Student: The target is a bacterial isochorismatase-like domain-containing protein, possibly just one domain of it: MKPRINAKRAAVLVLDVQNDLVQITPRIKENRILENIAAVIAAARRRRVPVIHITASVRGDFLDIPRDNPLWDGLRKSRQLIFGTRGAAIHRKVRPLKNELVLNKTCVDPFLTTNLGQALQNHDVNAVILTGLWTNWVVEATARHASDMGYRVFIARECVASNTAENHEFAINHILPTICYVVGVKDVLSALR
The starting binder is a nanobody: QVQLVESVGGLVQPGDSLRLSCAASGPTVKIAFMAWFRQVPGKEREFVSHISDDGSTYYADSVEGRFTISRDSAKRTVYLQMNTLAPEDTAAYYCAALTEEEQARLPFLQYDSWGQGTLVTVSS

Modelled complex:
Amino acid sequence: MKPRINAKRAAVLVLDVQNDLVQITPRIKENRILENIAAVIAAARRRRVPVIHITASVRGDFLDIPRDNPLWDGLRKSRQLIFGTRGAAIHRKVRPLKNELVLNKTCVDPFLTTNLGQALQNHDVNAVILTGLWTNWVVEATARHASDMGYRVFIARECVASNTAENHEFAINHILPTICYVVGVKDVLSALR
Amino acid sequence: QVQLVESVGGLVQPGDSLRLSCAASGPTVKIAFMAWFRQVPGKEREFVSHISDDGSTYYADSVEGRFTISRDSAKRTVYLQMNTLAPEDTAAYYCAALTEEEQARLPFLQYDSWGQGTLVTVSS
């Protein structure tokens, strides 16, 4: 029996769907990831469920990220996700509306360097629907943090992807089902009708 | 380490086409991405295009529609077909590669192998 999503207490999180990450996500077009996310966003808008967009972007001088860290040293070398660049911009297929929050973080977990927690409280949210890139990074980090805070966490399987199929499959099949509800995009759309 | 060797570039006129190639040699590791970058002296190296091992391609806005990237997995070679060349395309062009192991470990495109570069000059 699939868990029920109460749309009156839900929010959709659109996590790091940015041009620099989209371009390096294998099979994102074939799996229609962006189209599926866009469909969830449209349904949430119709049902007046909050849609909160999360971006990861950093300063061009990198003063806002750690040193001597494999992840952030890699970002320095690639120069991806530089604040204000087209690469750091949210992809046009999931473009926010003016009345939708866009919260920028300088880490993986959006609860740590944004006011996401307060935004969820202000909207009387107790359930989050996670979408975005990548499954074993921001999606998993958000799921772990939100689950620990007592949120009901739902992940639309067709709305998440990762840098490799192996990383995605491990997270979606072995980690995330233990701490949240991994559901189909059709289940989310039905709940948001 | 994977070693990358670009083809010889050239001097061409505006509107001409040129095809660059880059062959990878060395260990028989799987290459997840192969890419082209370019650099004008005195400026930062800029991304041109990349292609993944599943054939997905991406282009910088400045070259999309004019340049085409492709690869031959059997030959471990990437190609850049450059059409409708203009003087602003004058640069040293660099081939880059990222192994599957490195891509899986780190989430960003930190190309860990680079070619020596080859000069393309489009006369004005």
């Amino acid at each position: 029996m699939k868990p029920r999503i109460n749309a009156k207490r839900a929010a959709v999180l659109v996590l790091d769907v940015q041009n620099d990450l989209v371009q390096i996500t294998p099979r994102i077009k074939e799996n229609r990831i962006l189209e599926n996310i866009a469909a969830v966003i449209a349904a949430a808008r119709r049902r007046r469920v909050p849609v909160i967009h999360i971006t990861a972007s950093v300063r061009g001088d990198f003063l806002d990220i750690p040193r001597d860290n494999p992840l952030w040293d890699g970002l320095r070398k690639s120069r991806q996700l530089i604040f204000g660049t087209r690469g750091a911009a949210i992809h046009r297929k999931v473009r926010p509306l003016k009345n939708e929050l866009v919260l920028n973080k300088t880490c993986v977990d959006p609860f740590l360097t944004t006011n996401l927690g307060q935004a969820l409280q202000n909207h009387d949210v107790n359930a989050v629907i996670l979408t975005g890139l990548w499954t074993n990074w921001v999606v998993e980090a958000t799921a772990r943090h939100a689950s620990d805070m007592g949120y009901r966490v739902f992940i639309a399987r067709e709305c998440v992807a990762s840098n490799t199929a192996e990383n995605h499959e491990f997270a979606i099949n072995h980690i995330l089902p233990t701490i949240c509800y991994v559901v189909g995009v059709k289940d989310v759309l039905s709940a948001l009708r | 380490q994977v070693q990358l060797v670009e083809s010889v570039g050239g001097l061409v006129q505006p509107g001409d086409s040129l095809r660059l190639s880059c062959a990878a040699s060395g260990p028989t590791v799987k290459i997840a991405f192969m890419a082209w970058f370019r650099q004008v002296p005195g400026k930062e190296r800029e991304f041109v295009s990349h292609i993944s091992d599943d054939g997905s391609t991406y282009y910088a806005d400045s070259v999309e529609g004019r340049f085409t990237i492709s690869r031959d997995s059997a030959k471990r070679t990437v190609y850049l077909q450059m059409n409708t060349l203009a003087p602003e395309d004058t640069a040293a062009y660099y081939c880059a590669a990222l192994t599957e192991e490195e891509q899986a470990r780190l989430p960003f495109l930190q190309y860990d192998s680079w070619g020596q570069g080859t000069l393309v000059t489009v006369s004005s």
Where is the site?

Tutor: It spans target helices and loops, including D20 to R27, L71 to R86, W134, W137 and N163 to N167. Numbering is sequential along each chain, with no antibody scheme. Every structure and binding outcome here comes from computation rather than measurement. Each variant is compared with the template, the best design so far.

Student: Binder D54 in CDR2 grazes target R27, and P107 in CDR3 rests against target L71, W134 and W137. What would you anticipate from D54Y with P107I?

Tutor: Essentially no change in predicted binding, so the template stays. The pose shifts, Y54 lies against target P26 and R27, and I107 keeps proline's partners. That hydrophobic patch seems to accept either side chain, though the substitutions could offset each other.

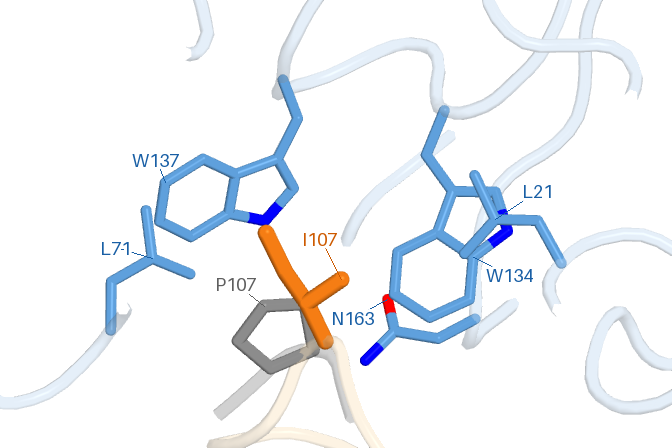
P107I near target L71, W134 and W137, with the old side chain gray, the new one orange and target residues blue. Here and below, any dashes link polar atoms that lie close in one sampled model; the text goes by what most predictions agree on, which may be fewer bonds.

Student: Binder Q103 in CDR3 hydrogen-bonds to target N163 through both backbone and side chain. Is Q103S favourable?

Tutor: It is predicted to be neutral and is not kept. Serine retains the backbone bond, suggesting that glutamine's side-chain bond adds little.

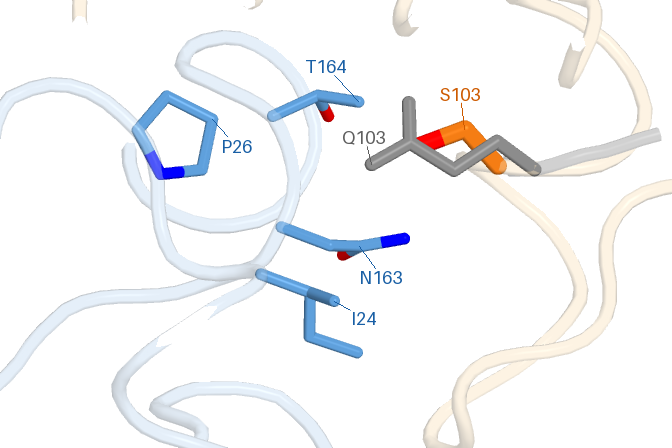
Q103S near target I24, P26, N163 and T164.

Student: Binder H50 in CDR2 hydrogen-bonds to the backbone of target Q23, and P107 sits on the tryptophan patch. Good or bad for binding: H50W with P107A?

Tutor: Bad, by prediction, and both are dropped. No reliable pose emerges. Tryptophan may crowd the interface, or alanine may cover the patch too thinly, but their effects cannot be separated.

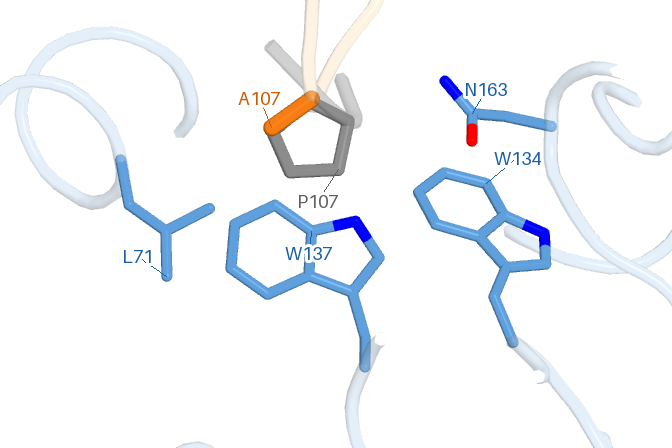
P107A near target L71, W134 and W137.

Student: In CDR2, binder S56 brushes target R27. In CDR3, A104 skims target N163, T164 and N167, F108 nestles among target L21, L71, L75 and L81, and L109 meets target I24 while its backbone bonds to Q80. What do you expect from S56K, A104Q, F108Y and L109D?

Tutor: A decline in predicted binding, so the template stands. The pose is too uncertain to read contacts. Placing a hydroxyl among leucines and a charge beside isoleucine is plausibly costly, since polar groups give up water on burial.

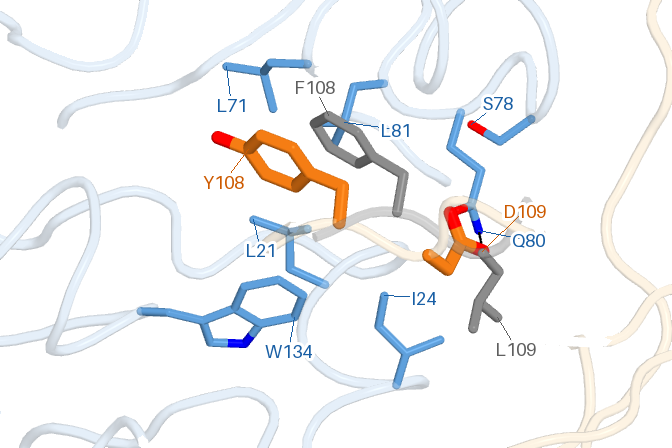
F108Y and L109D near target L21, I24, L71, Q80 and L81.

Student: Binder D54 and Y58, both in CDR2, lightly touch target R27 and Q23 respectively. Could you say whether D54Q with Y58T is favourable?

Tutor: Neither favourable nor harmful as modelled, so neither carries forward. The pose shifts and T58 lies against target Q23 with a hydrogen bond, while Q54 still only grazes R27. The new bond may merely replace one to water.

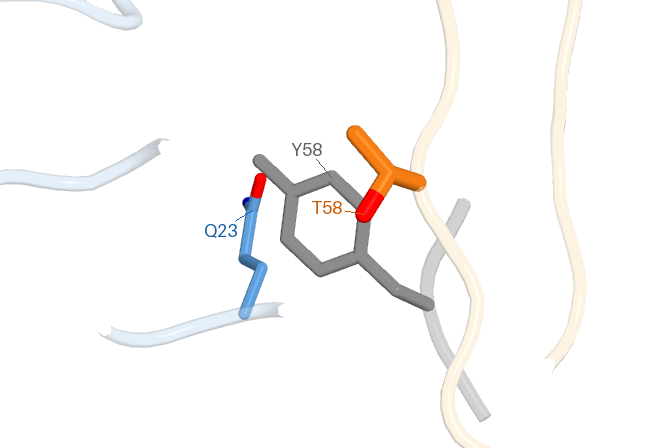
Y58T beside target Q23.

Student: Binder S52 in CDR2 has no stable contact with the target. Is S52T good or bad?

Tutor: Good, with a large predicted gain, and this becomes the template. T52 also lacks a stable contact, but elsewhere binder E46 forms a salt bridge with target R86, and binder D61 meets target R92. Local contacts do not explain the gain; perhaps the branched side chain steadies the loop.

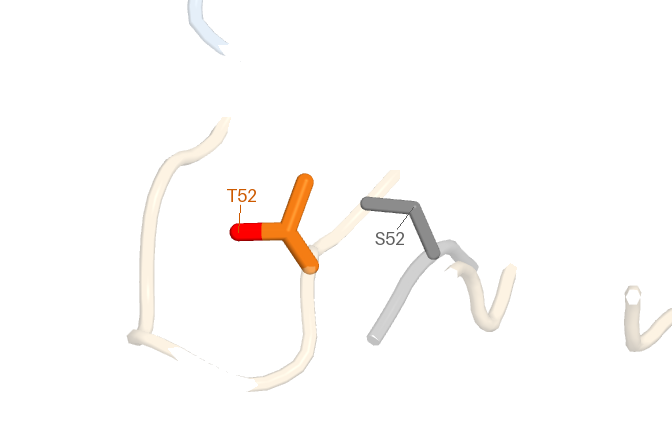
S52T, with no target residue near enough to draw.

Student: Binder Q103 now touches target T164 as well as bonding to N163. What would Q103F do?

Tutor: Predicted binding hardly changes, and the template stays. F103 keeps the backbone bond and contacts target I24, W134 and N163. As the pose shifts, binder P107 and F108 gain contacts, binder F33 and F47 lose some, and target R86 trades binder E46 for D61. Gains and losses may cancel.

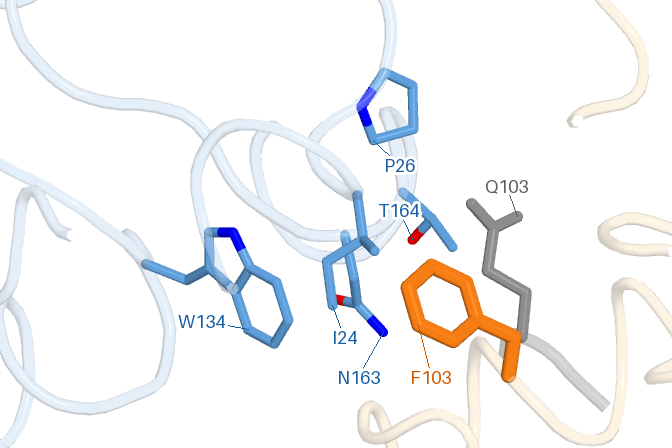
Q103F near target I24, W134, N163 and T164.

Student: In this template, binder D54 forms a salt bridge with target R27. Is D54E a favourable substitution?

Tutor: No, it is predicted to be unfavourable and is set aside. E54 finds no lasting partner, and binder Q103 loses its backbone bond to target N163. The charge is unchanged, so the extra length probably fits this pose poorly.

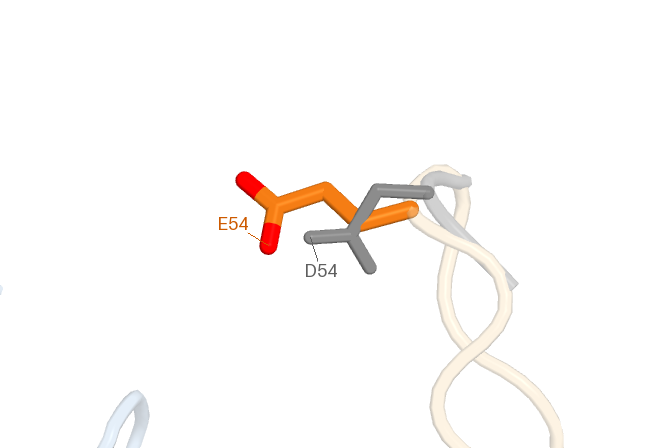
D54E, with the old binder laid onto the new pose and no target residue near enough to draw.

Student: Binder F33 in CDR1 contacts target I24 and P26. In CDR3, L98 meets target I24, F108 sits among the target's leucines, and Y111 brushes target Q23 and I24. Good or bad: F33I, L98W, F108M and Y111W?

Tutor: Bad, with a large predicted drop, and none is kept. The binder cannot be placed with confidence. The added tryptophans may overcrowd the area around target I24, and losing the phenylalanines may loosen the fit, but no single substitution can be blamed.

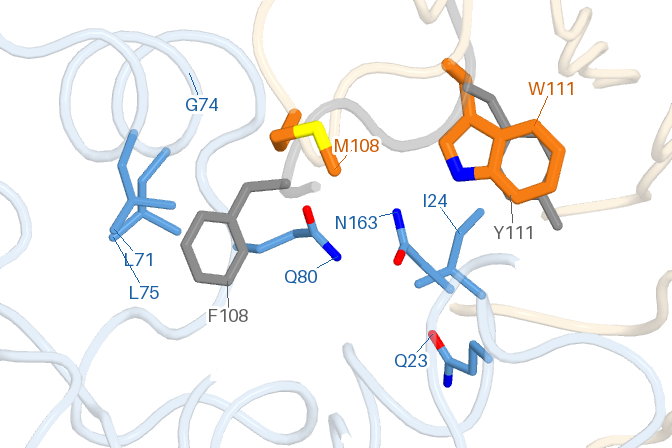
F108M and Y111W, laid onto the template's pose, near target Q23, I24, L71 and L75.

Student: Binder D54 pairs with target R27, S56 hydrogen-bonds to target E30, Q103 engages target N163 and T164, and L106 in CDR3 leans on target P70. What would you anticipate from D54E, S56N, Q103F and L106R?

Tutor: An improvement in predicted binding, and all four enter the template. In a shifted pose, F103 contacts target I24, P26, W134 and N163, while E54 meets target P26 and bonds to the R27 backbone. N56 only grazes target K29, and R106 target N163. Binder D61 and E64 replace E46 in pairing with target R86, and the binder's A104 backbone bonds to target N167. Alone, D54E is harmful and Q103F neutral in the predictions, so their value apparently depends on the accompanying substitutions.

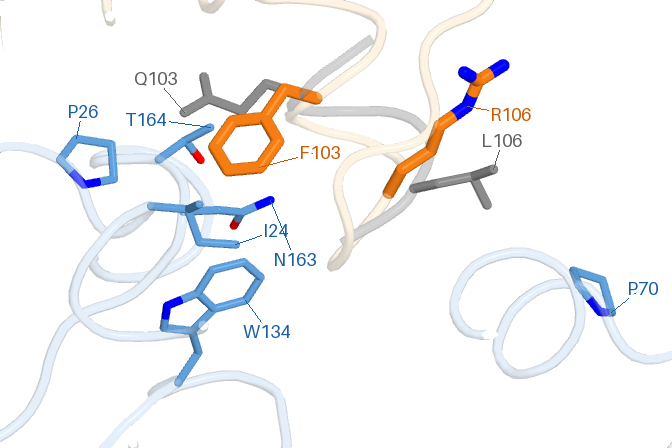
Q103F and L106R near target I24, P26, P70, W134 and N163.

Student: Binder N56 just reaches target K29. Is N56D favourable?

Tutor: It computes as neutral, so asparagine stays. D56 forms a salt bridge with target K29, but the cost of shedding water may cancel the attraction.

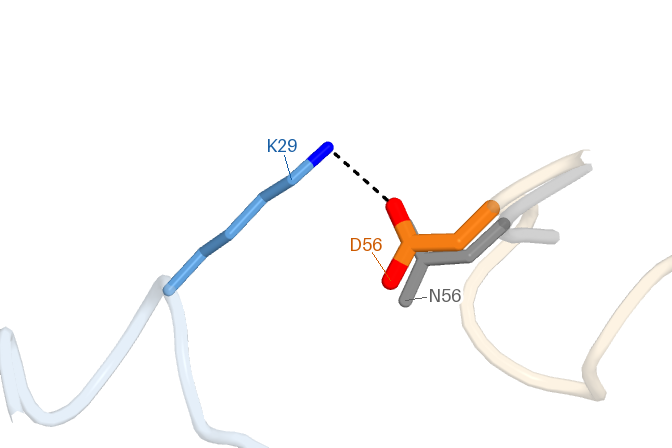
N56D beside target K29.

Student: Binder F103 lies against target I24, P26, W134 and N163, while R106 skims N163. Good or bad: F103L with R106S?

Tutor: Bad: predicted binding falls sharply, and the template holds. L103 contacts only target T164, and S106 has no consistent partner. Losing the ring is a likely cause, though serine may contribute.

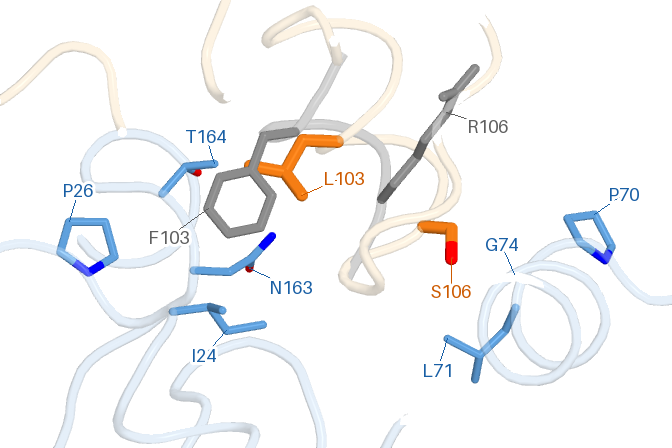
F103L and R106S near target I24, P26, P70, N163 and T164.

Student: What would you expect from F103V alone, replacing that same ring beside target I24 and W134?

Tutor: A predicted decline, so it is not adopted. V103 keeps the backbone bond to target N163 and touches T164, while binder L109 loses its packing against target Q80. Valine is hydrophobic but seems too short to span the ring's surface.

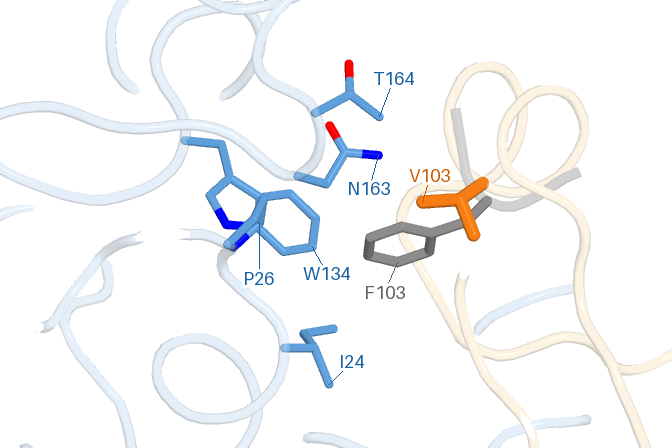
F103V near target I24, P26, W134, N163 and T164.

Student: Is it favourable to swap that ring on target I24 and W134 back to the original residue, with F103Q?

Tutor: No, modelled binding weakens, and F103 stays. Q103 only bonds to the backbone of target N163. Binder A104 loses its bond to target N167, and binder E54 sits near the like-charged target E30. This reversal suggests that the ring matters in this template, although it makes little difference in the earlier one.

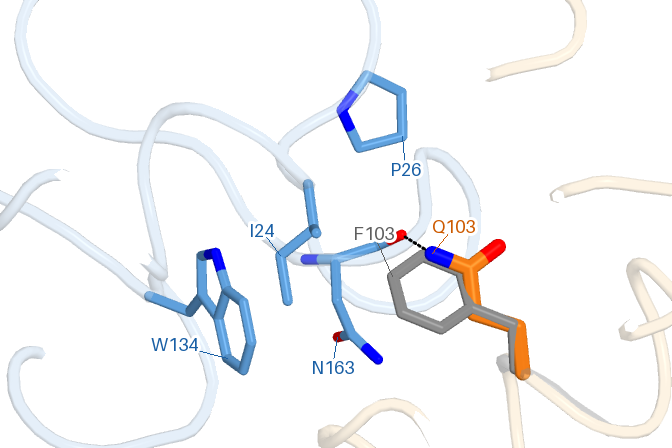
F103Q near target I24, P26, W134 and N163.

Student: Binder F33 now rests on target I24, and Y58 on target Q23. Good or bad: F33I with Y58K?

Tutor: Good, by a large predicted margin, and both join the template. K58 forms a salt bridge with target D20, while I33 scarcely reaches target I24. Binder H50 gains packing and a hydrogen bond with target Q23, and binder T52 settles against target I24. Charge pairing may help, and a smaller residue at 33 may let CDR2 approach, but neither substitution is tested alone.

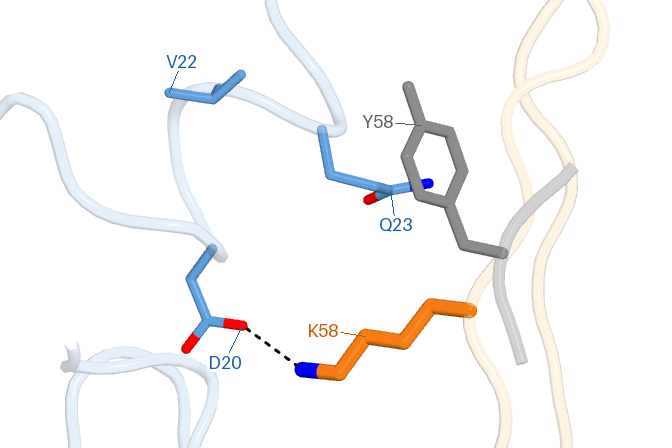
Y58K near target D20, V22 and Q23.

Student: Binder F108 contacts target L71, G74, L75 and L81. What outcome would you anticipate for F108W?

Tutor: Essentially no predicted change, so phenylalanine remains. W108 keeps those partners and adds a hydrogen bond to the backbone of target L71. The patch seems to accommodate a larger ring without rewarding it.

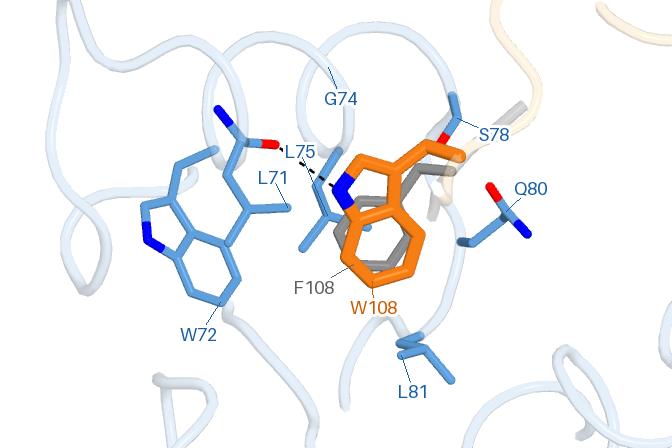
F108W near target L71, G74, L75 and L81.

Student: Which design is best overall?

Tutor: The one carrying F33I, S52T, D54E, S56N, Y58K, Q103F and L106R. Its interface is modelled with confidence, and it is predicted to bind far better than the start: QVQLVESVGGLVQPGDSLRLSCAASGPTVKIAIMAWFRQVPGKEREFVSHITDEGNTKYADSVEGRFTISRDSAKRTVYLQMNTLAPEDTAAYYCAALTEEEFARRPFLQYDSWGQGTLVTVSS

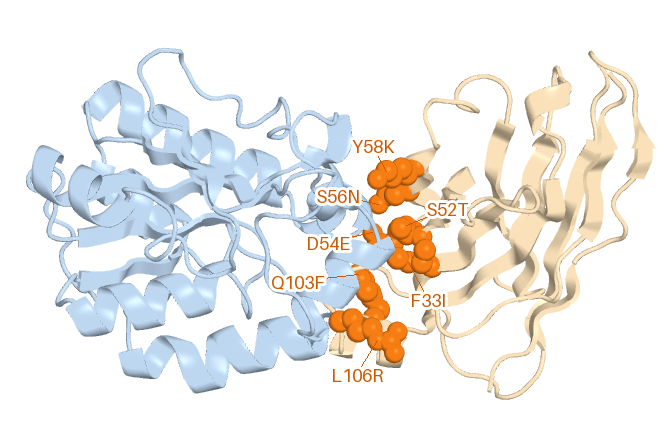
The whole final complex, with the target pale blue, the binder pale orange and side chains that differ from the start as orange spheres.

Student: What does this target want from a binder?

Tutor: The predictions favour a hydrophobic CDR3 face. Binder F103 covers target I24, W134 and N163, P107 meets the target's tryptophans, an aromatic residue at 108 lies among its leucines, and L109 rests on target I24 and Q80. Backbone hydrogen bonds to target Q80, N163 and N167 accompany that packing.

In CDR2, they favour threonine at 52 and polar neighbours: binder H50, N56 and T57 bond to target Q23, and E54 to the target's R27 backbone. Binder K58, favoured together with I33, pairs with target D20, and framework E64 with target R86.

They argue against replacing the ring at 103 with valine or glutamine once this pose is established. Combinations that put polar groups at 108 and 109, or tryptophans at 50, 98 or 111, also fare poorly, though the individual culprits are unknown. An extra salt bridge or hydrogen bond does not by itself ensure a predicted gain, so judge each substitution in the template that will carry it.